The target is an RxLR effector protein from Phytophthora parasitica, or possibly one domain of it.

Target sequence: MARADAFNKKAELLAKHQTWIAKGMSVDDAFNAYKLQNKGRAIFGSDDVVDWAKFVKIEAGKENVGVKVLESLQKQYSDVVLARMIQSATTSSNPRVSKLATKVQTAQFTKWKNNLVGLKDVKKNLKAQVDAEAWSTVNRDLVKAYEIFRAS

The starting design is a 70-residue minibinder: MSEEELKAKLKAGEITLEELVEQLFEYVEQQEKDDDLPDQSEEVRAILRVVPPEEFQKALAEYKKRKAAQ

Computed backbone of the complex, before any changes:
Amino acid sequence: MARADAFNKKAELLAKHQTWIAKGMSVDDAFNAYKLQNKGRAIFGSDDVVDWAKFVKIEAGKENVGVKVLESLQKQYSDVVLARMIQSATTSSNPRVSKLATKVQTAQFTKWKNNLVGLKDVKKNLKAQVDAEAWSTVNRDLVKAYEIFRAS
Amino acid sequence: MSEEELKAKLKAGEITLEELVEQLFEYVEQQEKDDDLPDQSEEVRAILRVVPPEEFQKALAEYKKRKAAQ
Repeated sequence: MARADAFNKKAELLAKHQTWIAKGMSVDDAFNAYKLQNKGRAIFGSDDVVDWAKFVKIEAGKENVGVKVLESLQKQYSDVVLARMIQSATTSSNPRVSKLATKVQTAQFTKWKNNLVGLKDVKKNLKAQVDAEAWSTVNRDLVKAYEIFRAS
Repeated sequence: MSEEELKAKLKAGEITLEELVEQLFEYVEQQEKDDDLPDQSEEVRAILRVVPPEEFQKALAEYKKRKAAQ
């Protein structure tokens, strides 16, 4: 039953994405079709985000997944809130989620570095959030991750 | 292979929908297994665009039956 269920899920996903591609749906159209706009800050806790990212890969190419996912998410979340969500997702027990989050984080950090965003800027913007204390562990790890990225 | 080339080969009987569905499942399997593989997005997209959804769903249903018999 588990093998048949996995096969059936792949078939369902393929049929869904084929229908959408034949209709000419965009990455953002697929985002909305997966109802990801309704997930709030729990978006990376949903298997649907991984399935959506598979659609993005087909439409935009393997090398563009991080950038295109970031672009779509930036329409829904402020930059610093998104950064915290992504950092938290990089440690997900679901390897498909953590891998996706890492690709998106690399895209966001690249944009920060290209725009000369410093560690002090990131710390300041994180501290300014009303819920900064509740996210203190994630925020610290995020700053550390960006520090490592900038040094590489 | 372009969308136009795929359409022509399908019409000529040089390839079948069953073969294309099988190729798509191989892609799905490889994507879950190894990210180091070459990007096949253009080829996959062409396959997914060339077949109307109704025909694709029929071919998929037949593929599912064949695999269930194995």

The site is mostly helical. It includes the target's nonpolar Phe7, Ala11, Leu14, Ala15, Ile21 and Ile58, its polar Gln18, and its positively charged Lys10, Lys54, Lys57, Lys62, Arg96 and Lys99.

All structures and outcomes here are computed, and none comes from an experiment. Each round makes substitutions in the template, the best binder so far, and is compared with it. Residues belong to the binder unless marked as the target's.

Q: Would Gln31Asp hurt how this binder sticks to the target?

A: No, it is predicted to help. Gln31, in helix 2, hydrogen bonds to target Lys57, whereas Asp31 forms salt bridges with both target Lys54 and Lys57. A negative charge probably suits this pair of lysines, though nearby nonpolar contacts also rearrange. This variant becomes the template.

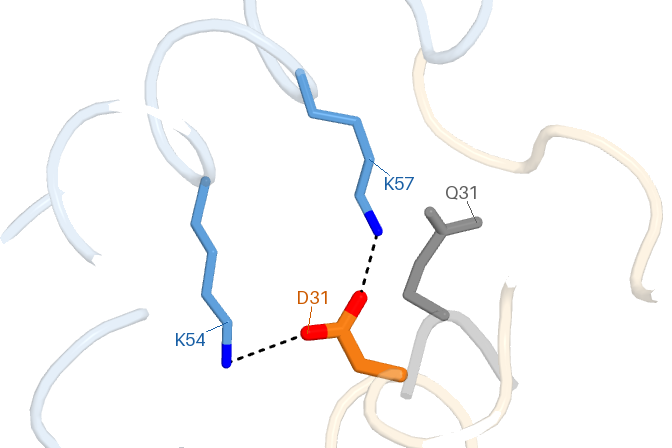
Gln31Asp beside target Lys54 and Lys57, with the old side chain gray, the new one orange and target residues blue. In every panel, a dashed line is a polar contact in that particular model; the text counts only contacts that most of the models share.

Q: How would you characterise the binding outcome of Asp35Glu?

A: Essentially unchanged in the model. This loop residue trades a backbone hydrogen bond with target Lys62 and a salt bridge with target Lys99 for a bridge to target Lys103. The exchange seems about even, and the template stays.

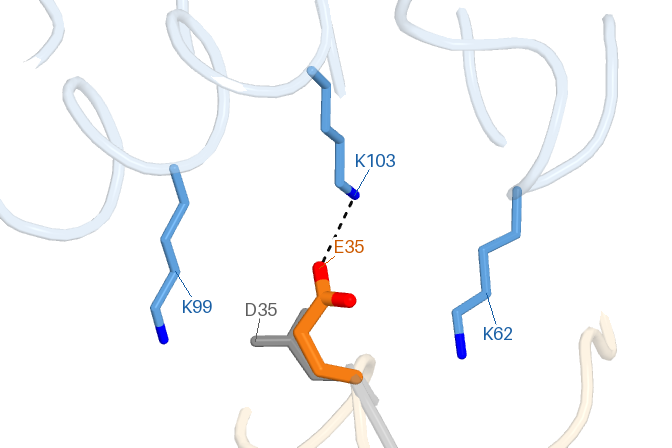
Asp35Glu with target Lys62, Lys99 and Lys103.

Q: Can I order Asp31Trp+Ser41Phe+Arg45Tyr without worrying about losing binding?

A: No, predicted binding drops sharply. Position 31 loses both salt bridges, and positions 41 and 45 in helix 3 lose their hydrogen bonds to the backbone of target Lys57, Ile58 and Glu59. The rings find other contacts in a shifted pose, apparently a poor trade.

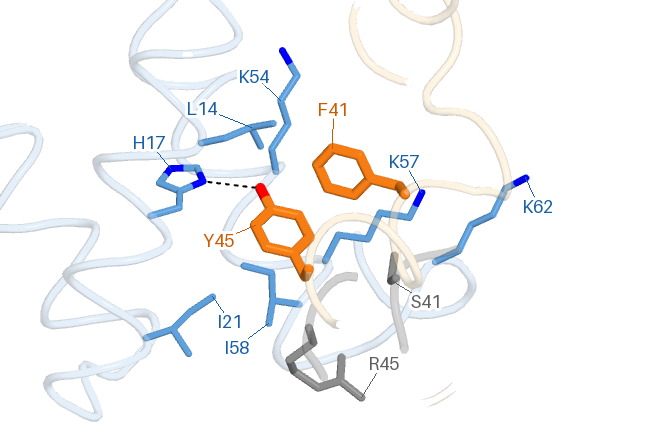
Arg45Tyr and Ser41Phe near target Leu14, His17, Ile21, Lys57 and Ile58.

Q: Would Glu29Leu+Asp34Tyr+Phe56Arg weaken the binder's hold?

A: Yes, it is predicted to hurt badly, and the binder cannot be placed reliably. In the template, Glu29 touches target Phe7, Asp34 makes a backbone hydrogen bond with target Lys62, and Phe56 in helix 4 covers target Leu14, Ala15 and Gln18. A charge on that largely nonpolar patch is one possible cause.

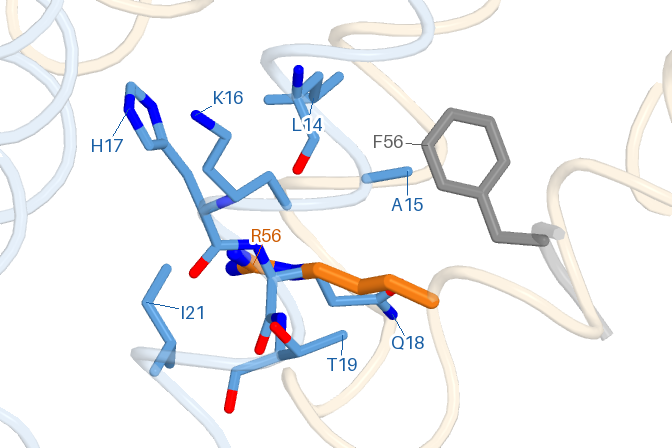
Phe56Arg overlaid on the template's pose, near target Leu14, Ala15 and Gln18.

Q: What is the binding outcome of Phe25Val+Asp34Asn+Leu37Phe?

A: Impaired binding is predicted. Val25 still meets target Phe7 and Phe37 keeps the backbone hydrogen bond with target Lys62, but Asn34 loses its own. Neighbouring Tyr27 and Val28 also lose contacts, so helix 2 may sit less snugly.

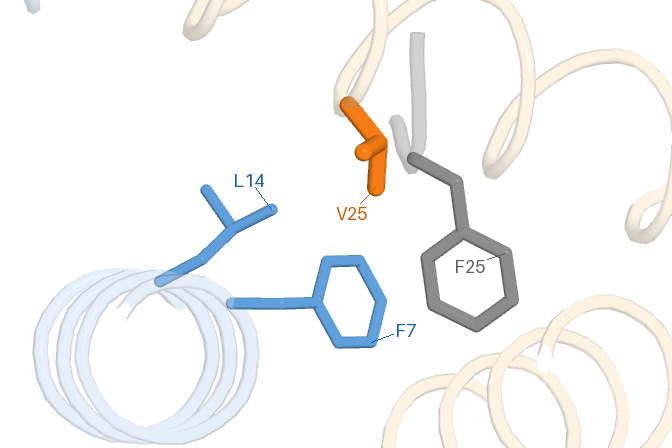
Phe25Val with target Phe7 and Leu14.

Q: Can I order Leu24Met+Val28Ile+Ser41Lys and expect binding to hold?

A: No, expect a large drop. Ile28 keeps the partners Val28 had, but Met24 only grazes target Leu14. Lys41 gives up serine's hold on target Lys57 and Ile58 for a contact with target Gly61. It also brings positive charge to a lysine-rich area, which may contribute.

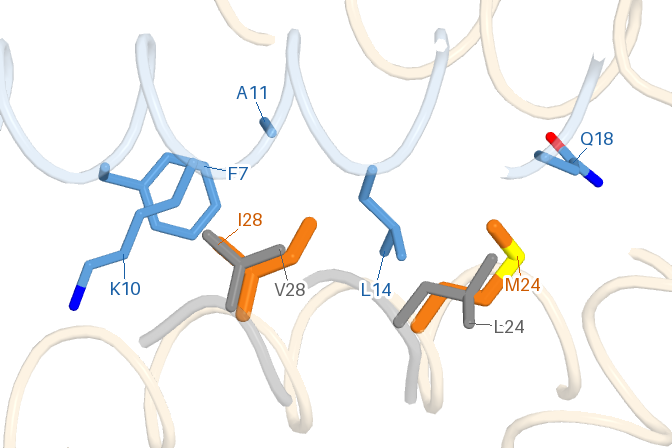
Val28Ile and Leu24Met with target Phe7, Lys10, Ala11, Leu14 and Gln18.

Q: Would Leu60Arg hurt binding?

A: Yes, the predicted harm is large. Leu60 in helix 4 rests against target Ala11 and Glu12. Arginine lies against target Glu12 and Ala15 without forming a salt bridge, and contacts are lost elsewhere. The small alanines probably favor a nonpolar partner.

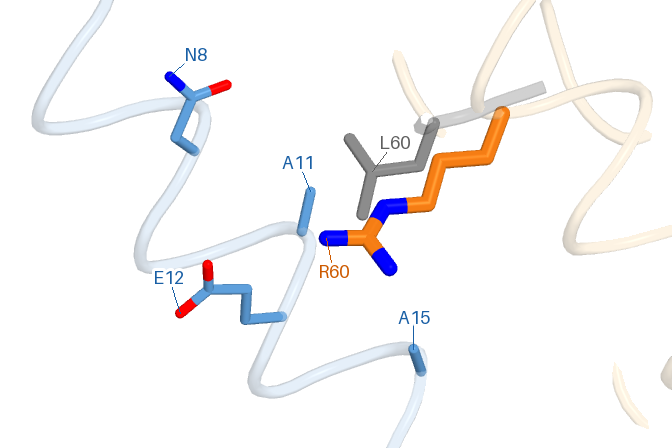
Leu60Arg with target Asn8, Ala11, Glu12 and Ala15.

Q: How would you characterise the effect of Val51Tyr?

A: Binding is impaired in the model. Both residues make the same backbone hydrogen bond from this loop to target Gln18, so the contacts do not explain the decline.

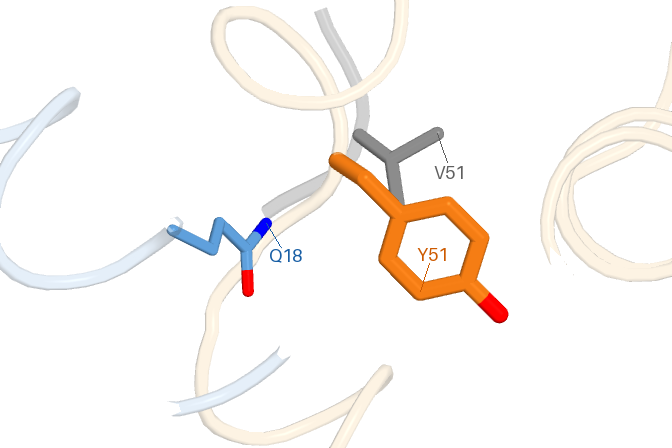
Val51Tyr with target Gln18.

Q: Can I order Glu29Leu+Val51Phe+Phe56Tyr without risking binding?

A: No, computed binding falls steeply. All three positions keep their partners, and losing Tyr27's contact with target Leu14 hardly explains so much. Position 51 has now fared poorly with two different rings, though here the blame cannot be assigned.

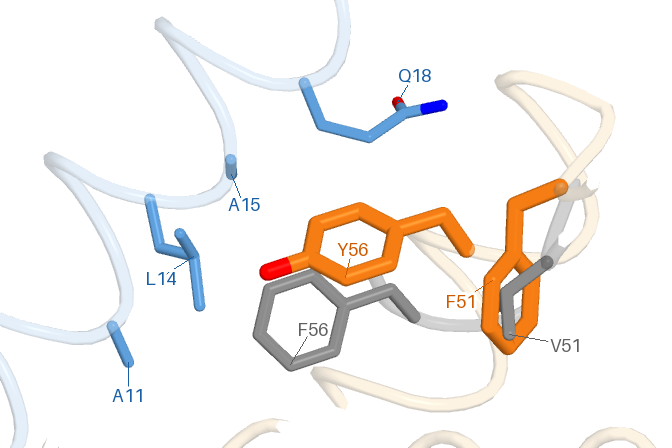
Phe56Tyr and Val51Phe with target Ala11, Leu14, Ala15 and Gln18.

Q: Would Ser41Glu hurt how the binder sticks?

A: Yes, severely, according to the prediction. Ser41 hydrogen bonds to the backbone of target Lys57 and nestles against target Ile58. Glutamate reaches target Gly61 and the backbone of Lys62 instead. Phenylalanine and lysine also lost serine's bond, suggesting that a short hydroxyl side chain fits better here than a long one of either charge.

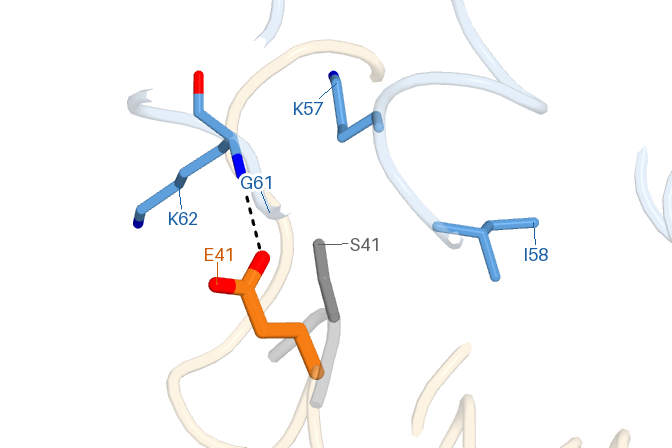
Ser41Glu with target Lys57, Ile58, Gly61 and Lys62.

Q: What becomes of binding with Leu48Glu+Arg49Phe+Phe56Tyr?

A: It is predicted to be greatly impaired, with no dependable docking position. In the template, Leu48 in helix 3 sits among target Leu14, Gln18, Ile21 and Ile58, Arg49 touches target Ile21, and Phe56 covers the adjoining patch. Burying a charge at position 48 could be costly, but it is not tested alone.

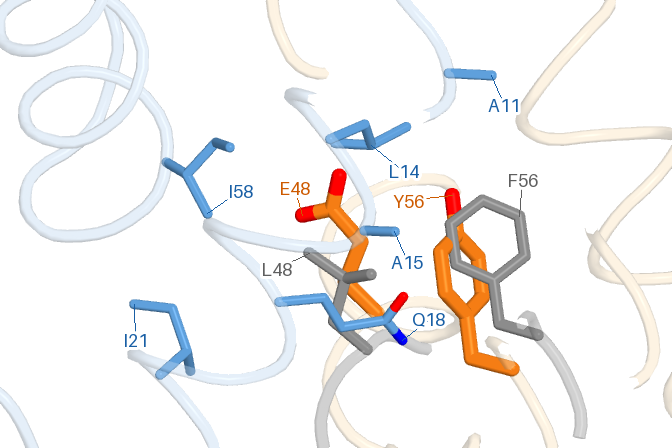
Leu48Glu and Phe56Tyr with target Leu14, Ala15, Gln18, Ile21 and Ile58.

Q: Can I order Glu32Leu+Asp39Tyr+Leu48Glu without fear of losing binding?

A: No, a large loss is expected. Leu32 gains surface contacts but forfeits the salt bridge to target Lys10, Tyr39 loses the hydrogen bond to target Lys62's backbone, and Glu48 no longer reaches target Ile21. Each plausibly mismatches its surroundings.

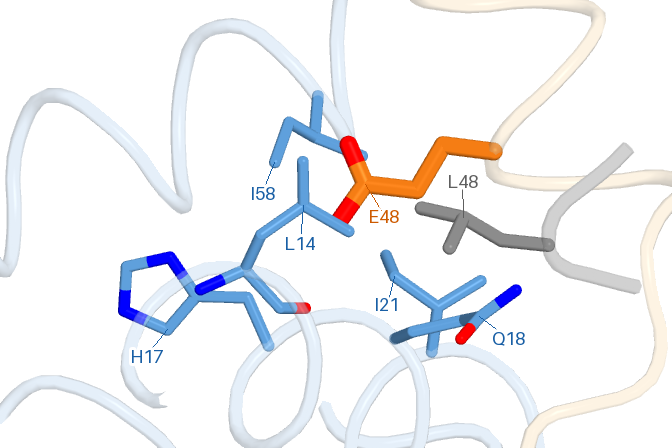
Leu48Glu with target Leu14, His17, Gln18, Ile21 and Ile58.

Q: Would Leu24Phe harm binding?

A: Yes, it is predicted to do great harm. The ring still touches target Leu14, but the pose shifts and Asp31 loses its salt bridge to target Lys57. Leucine's shape may be needed to seat helix 2.

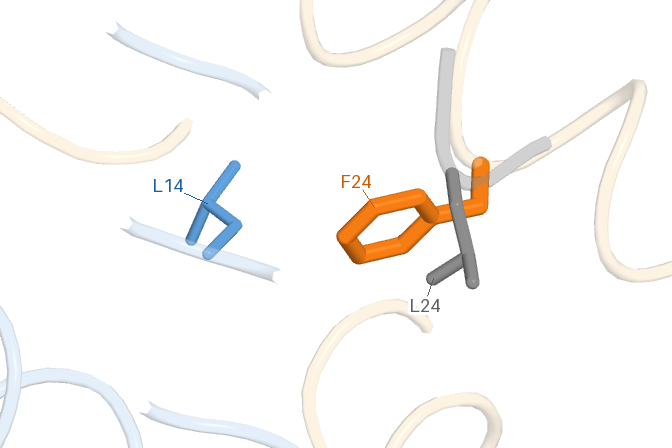
Leu24Phe with target Leu14.

Q: How would you characterise the outcome of Asp35Glu+Leu48Met+Lys64Gly?

A: Improved binding is predicted. Met48 exchanges target Leu14 for His17 while keeping target Gln18, Ile21 and Ile58. Glu35 has no lasting partner, and Gly64 in helix 4 gives up target Asn8 and a salt bridge to target Glu12. Meanwhile Phe25 regains target Lys10, Ala11 and Leu14.

Flexible methionine may fit its hollow well. Asp35Glu was neutral alone, but neither other substitution is isolated, so the credit stays with the set. All three enter the template.

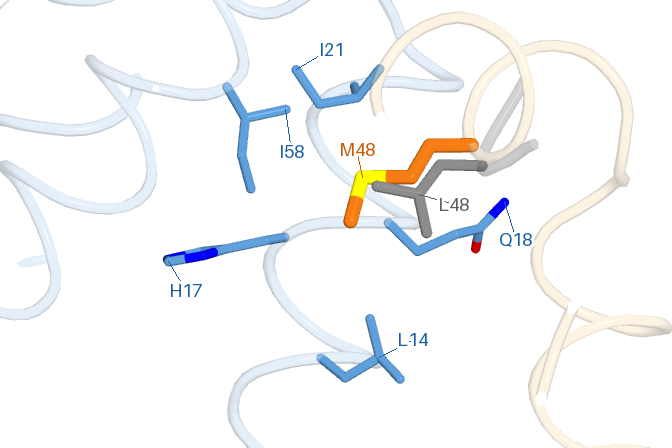
Leu48Met with target Leu14, His17, Gln18, Ile21 and Ile58.

Q: Can I order Tyr27Asn+Ser41Ala+Arg49Glu without worrying about binding?

A: No, modelled binding drops a long way. Positions 27 and 41 both let go of target Ile58, with Ala41 touching target Lys57 instead, and Glu49 loses arginine's faint contacts. The pose shifts, perhaps because target Ile58 is less well held.

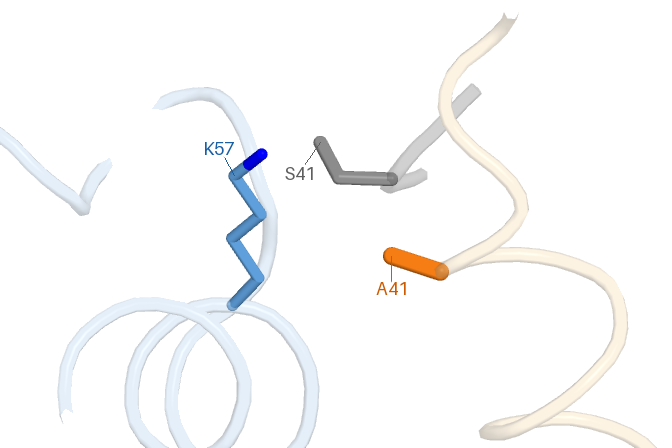
Ser41Ala near target Lys57, with the old binder overlaid on the new pose.

Q: Would Phe56His hurt the binder's grip?

A: Yes, it is predicted to hurt a great deal. Histidine keeps target Leu14 and Gln18, adds target Ala15 and even hydrogen bonds to that glutamine. The new bond apparently cannot make up for a smaller, more polar ring.

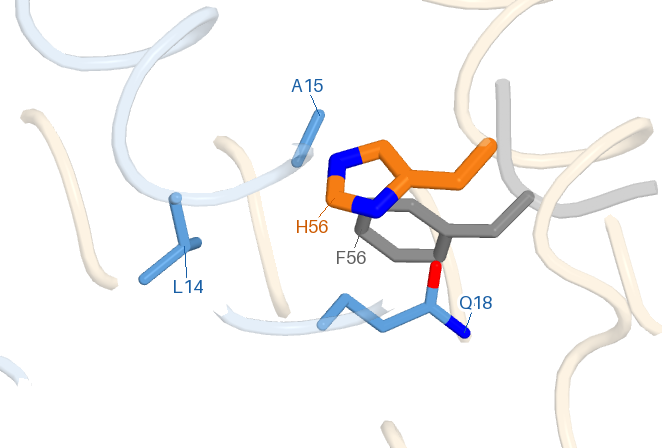
Phe56His with target Leu14, Ala15 and Gln18.

Q: What is the binding outcome of Leu24Val+Phe56Glu+Tyr63Trp?

A: Strongly impaired binding is predicted. Val24 still meets target Leu14, but Glu56 leaves target Leu14 and Gln18 for Ala15, and Trp63 in helix 4 scarcely reaches target Phe7, which tyrosine lay against. Thinner nonpolar contact is a likely shared cause.

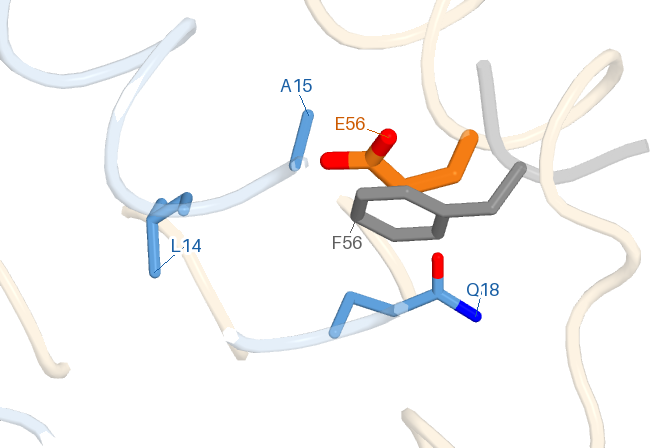
Phe56Glu with target Leu14, Ala15 and Gln18.

Q: Can I order Phe25Tyr without worrying about losing binding?

A: Yes, predicted binding holds about steady. Tyrosine keeps target Phe7 and Lys10 while releasing target Ala11 and Leu14, so this position seems to tolerate a hydroxyl. The template keeps Phe25.

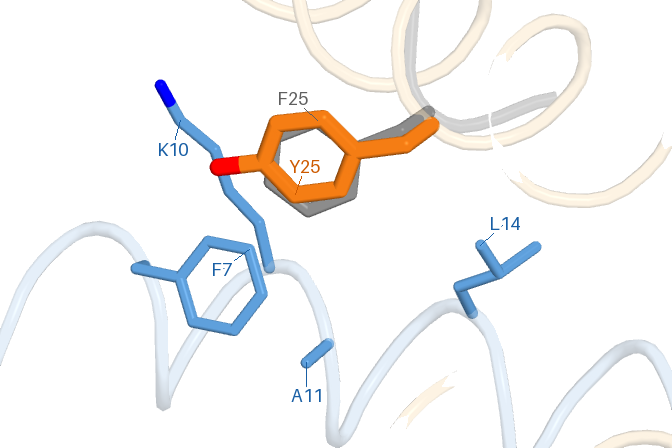
Phe25Tyr with target Phe7, Lys10, Ala11 and Leu14.

Q: Would Phe56Asn hurt binding?

A: Yes, the computed loss is large. Asparagine hydrogen bonds to target Gln18 but no longer covers target Leu14. As with histidine, a polar bond seems a poor replacement for a hydrophobic ring.

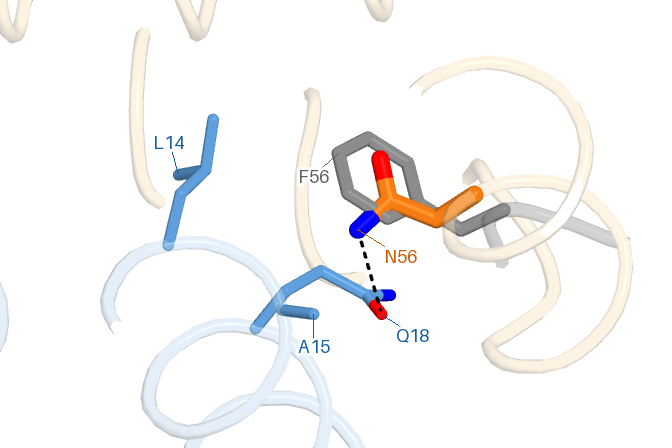
Phe56Asn with target Leu14, Ala15 and Gln18.

The best design overall carries Gln31Asp+Asp35Glu+Leu48Met+Lys64Gly. It is predicted to bind far better than the start, and its interface is modelled with confidence.

Final sequence: MSEEELKAKLKAGEITLEELVEQLFEYVEQDEKDEDLPDQSEEVRAIMRVVPPEEFQKALAEYGKRKAAQ

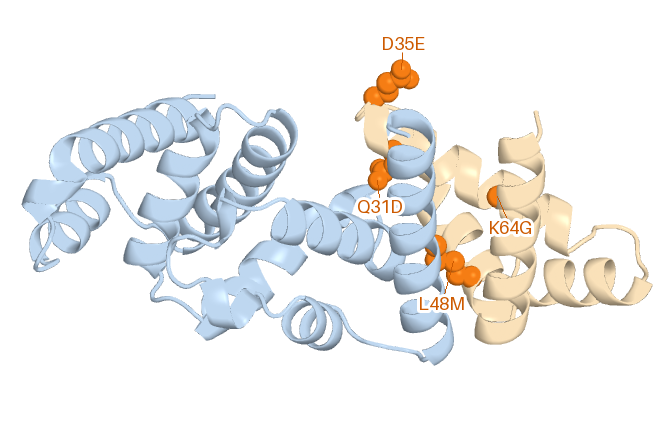
The final complex, with the target pale blue, the binder pale orange and side chains that differ from the start as orange spheres.

For this target, the predictions favor a well-fitted nonpolar core. That means leucine at binder position 24 and phenylalanine at 56 against target Leu14, leucine at 60 over target Ala11 and Ala15, and methionine or leucine at 48 between target Ile21 and Ile58. Position 25 accepts phenylalanine or tyrosine beside target Phe7.

Around that core they favor acidic side chains facing the target's positive charges, most clearly Asp31 at target Lys57, with Glu32 at target Lys10 and Arg96 supported less directly. Ser41 and Arg45 hold the stretch around target Ile58, and the evidence for keeping serine is the stronger.

The predictions argue against polar replacements at 56, arginine at 60, long side chains at 41 and rings at 24 or 51. Glutamate at 48 also looks unfavorable, though it appears only alongside other substitutions.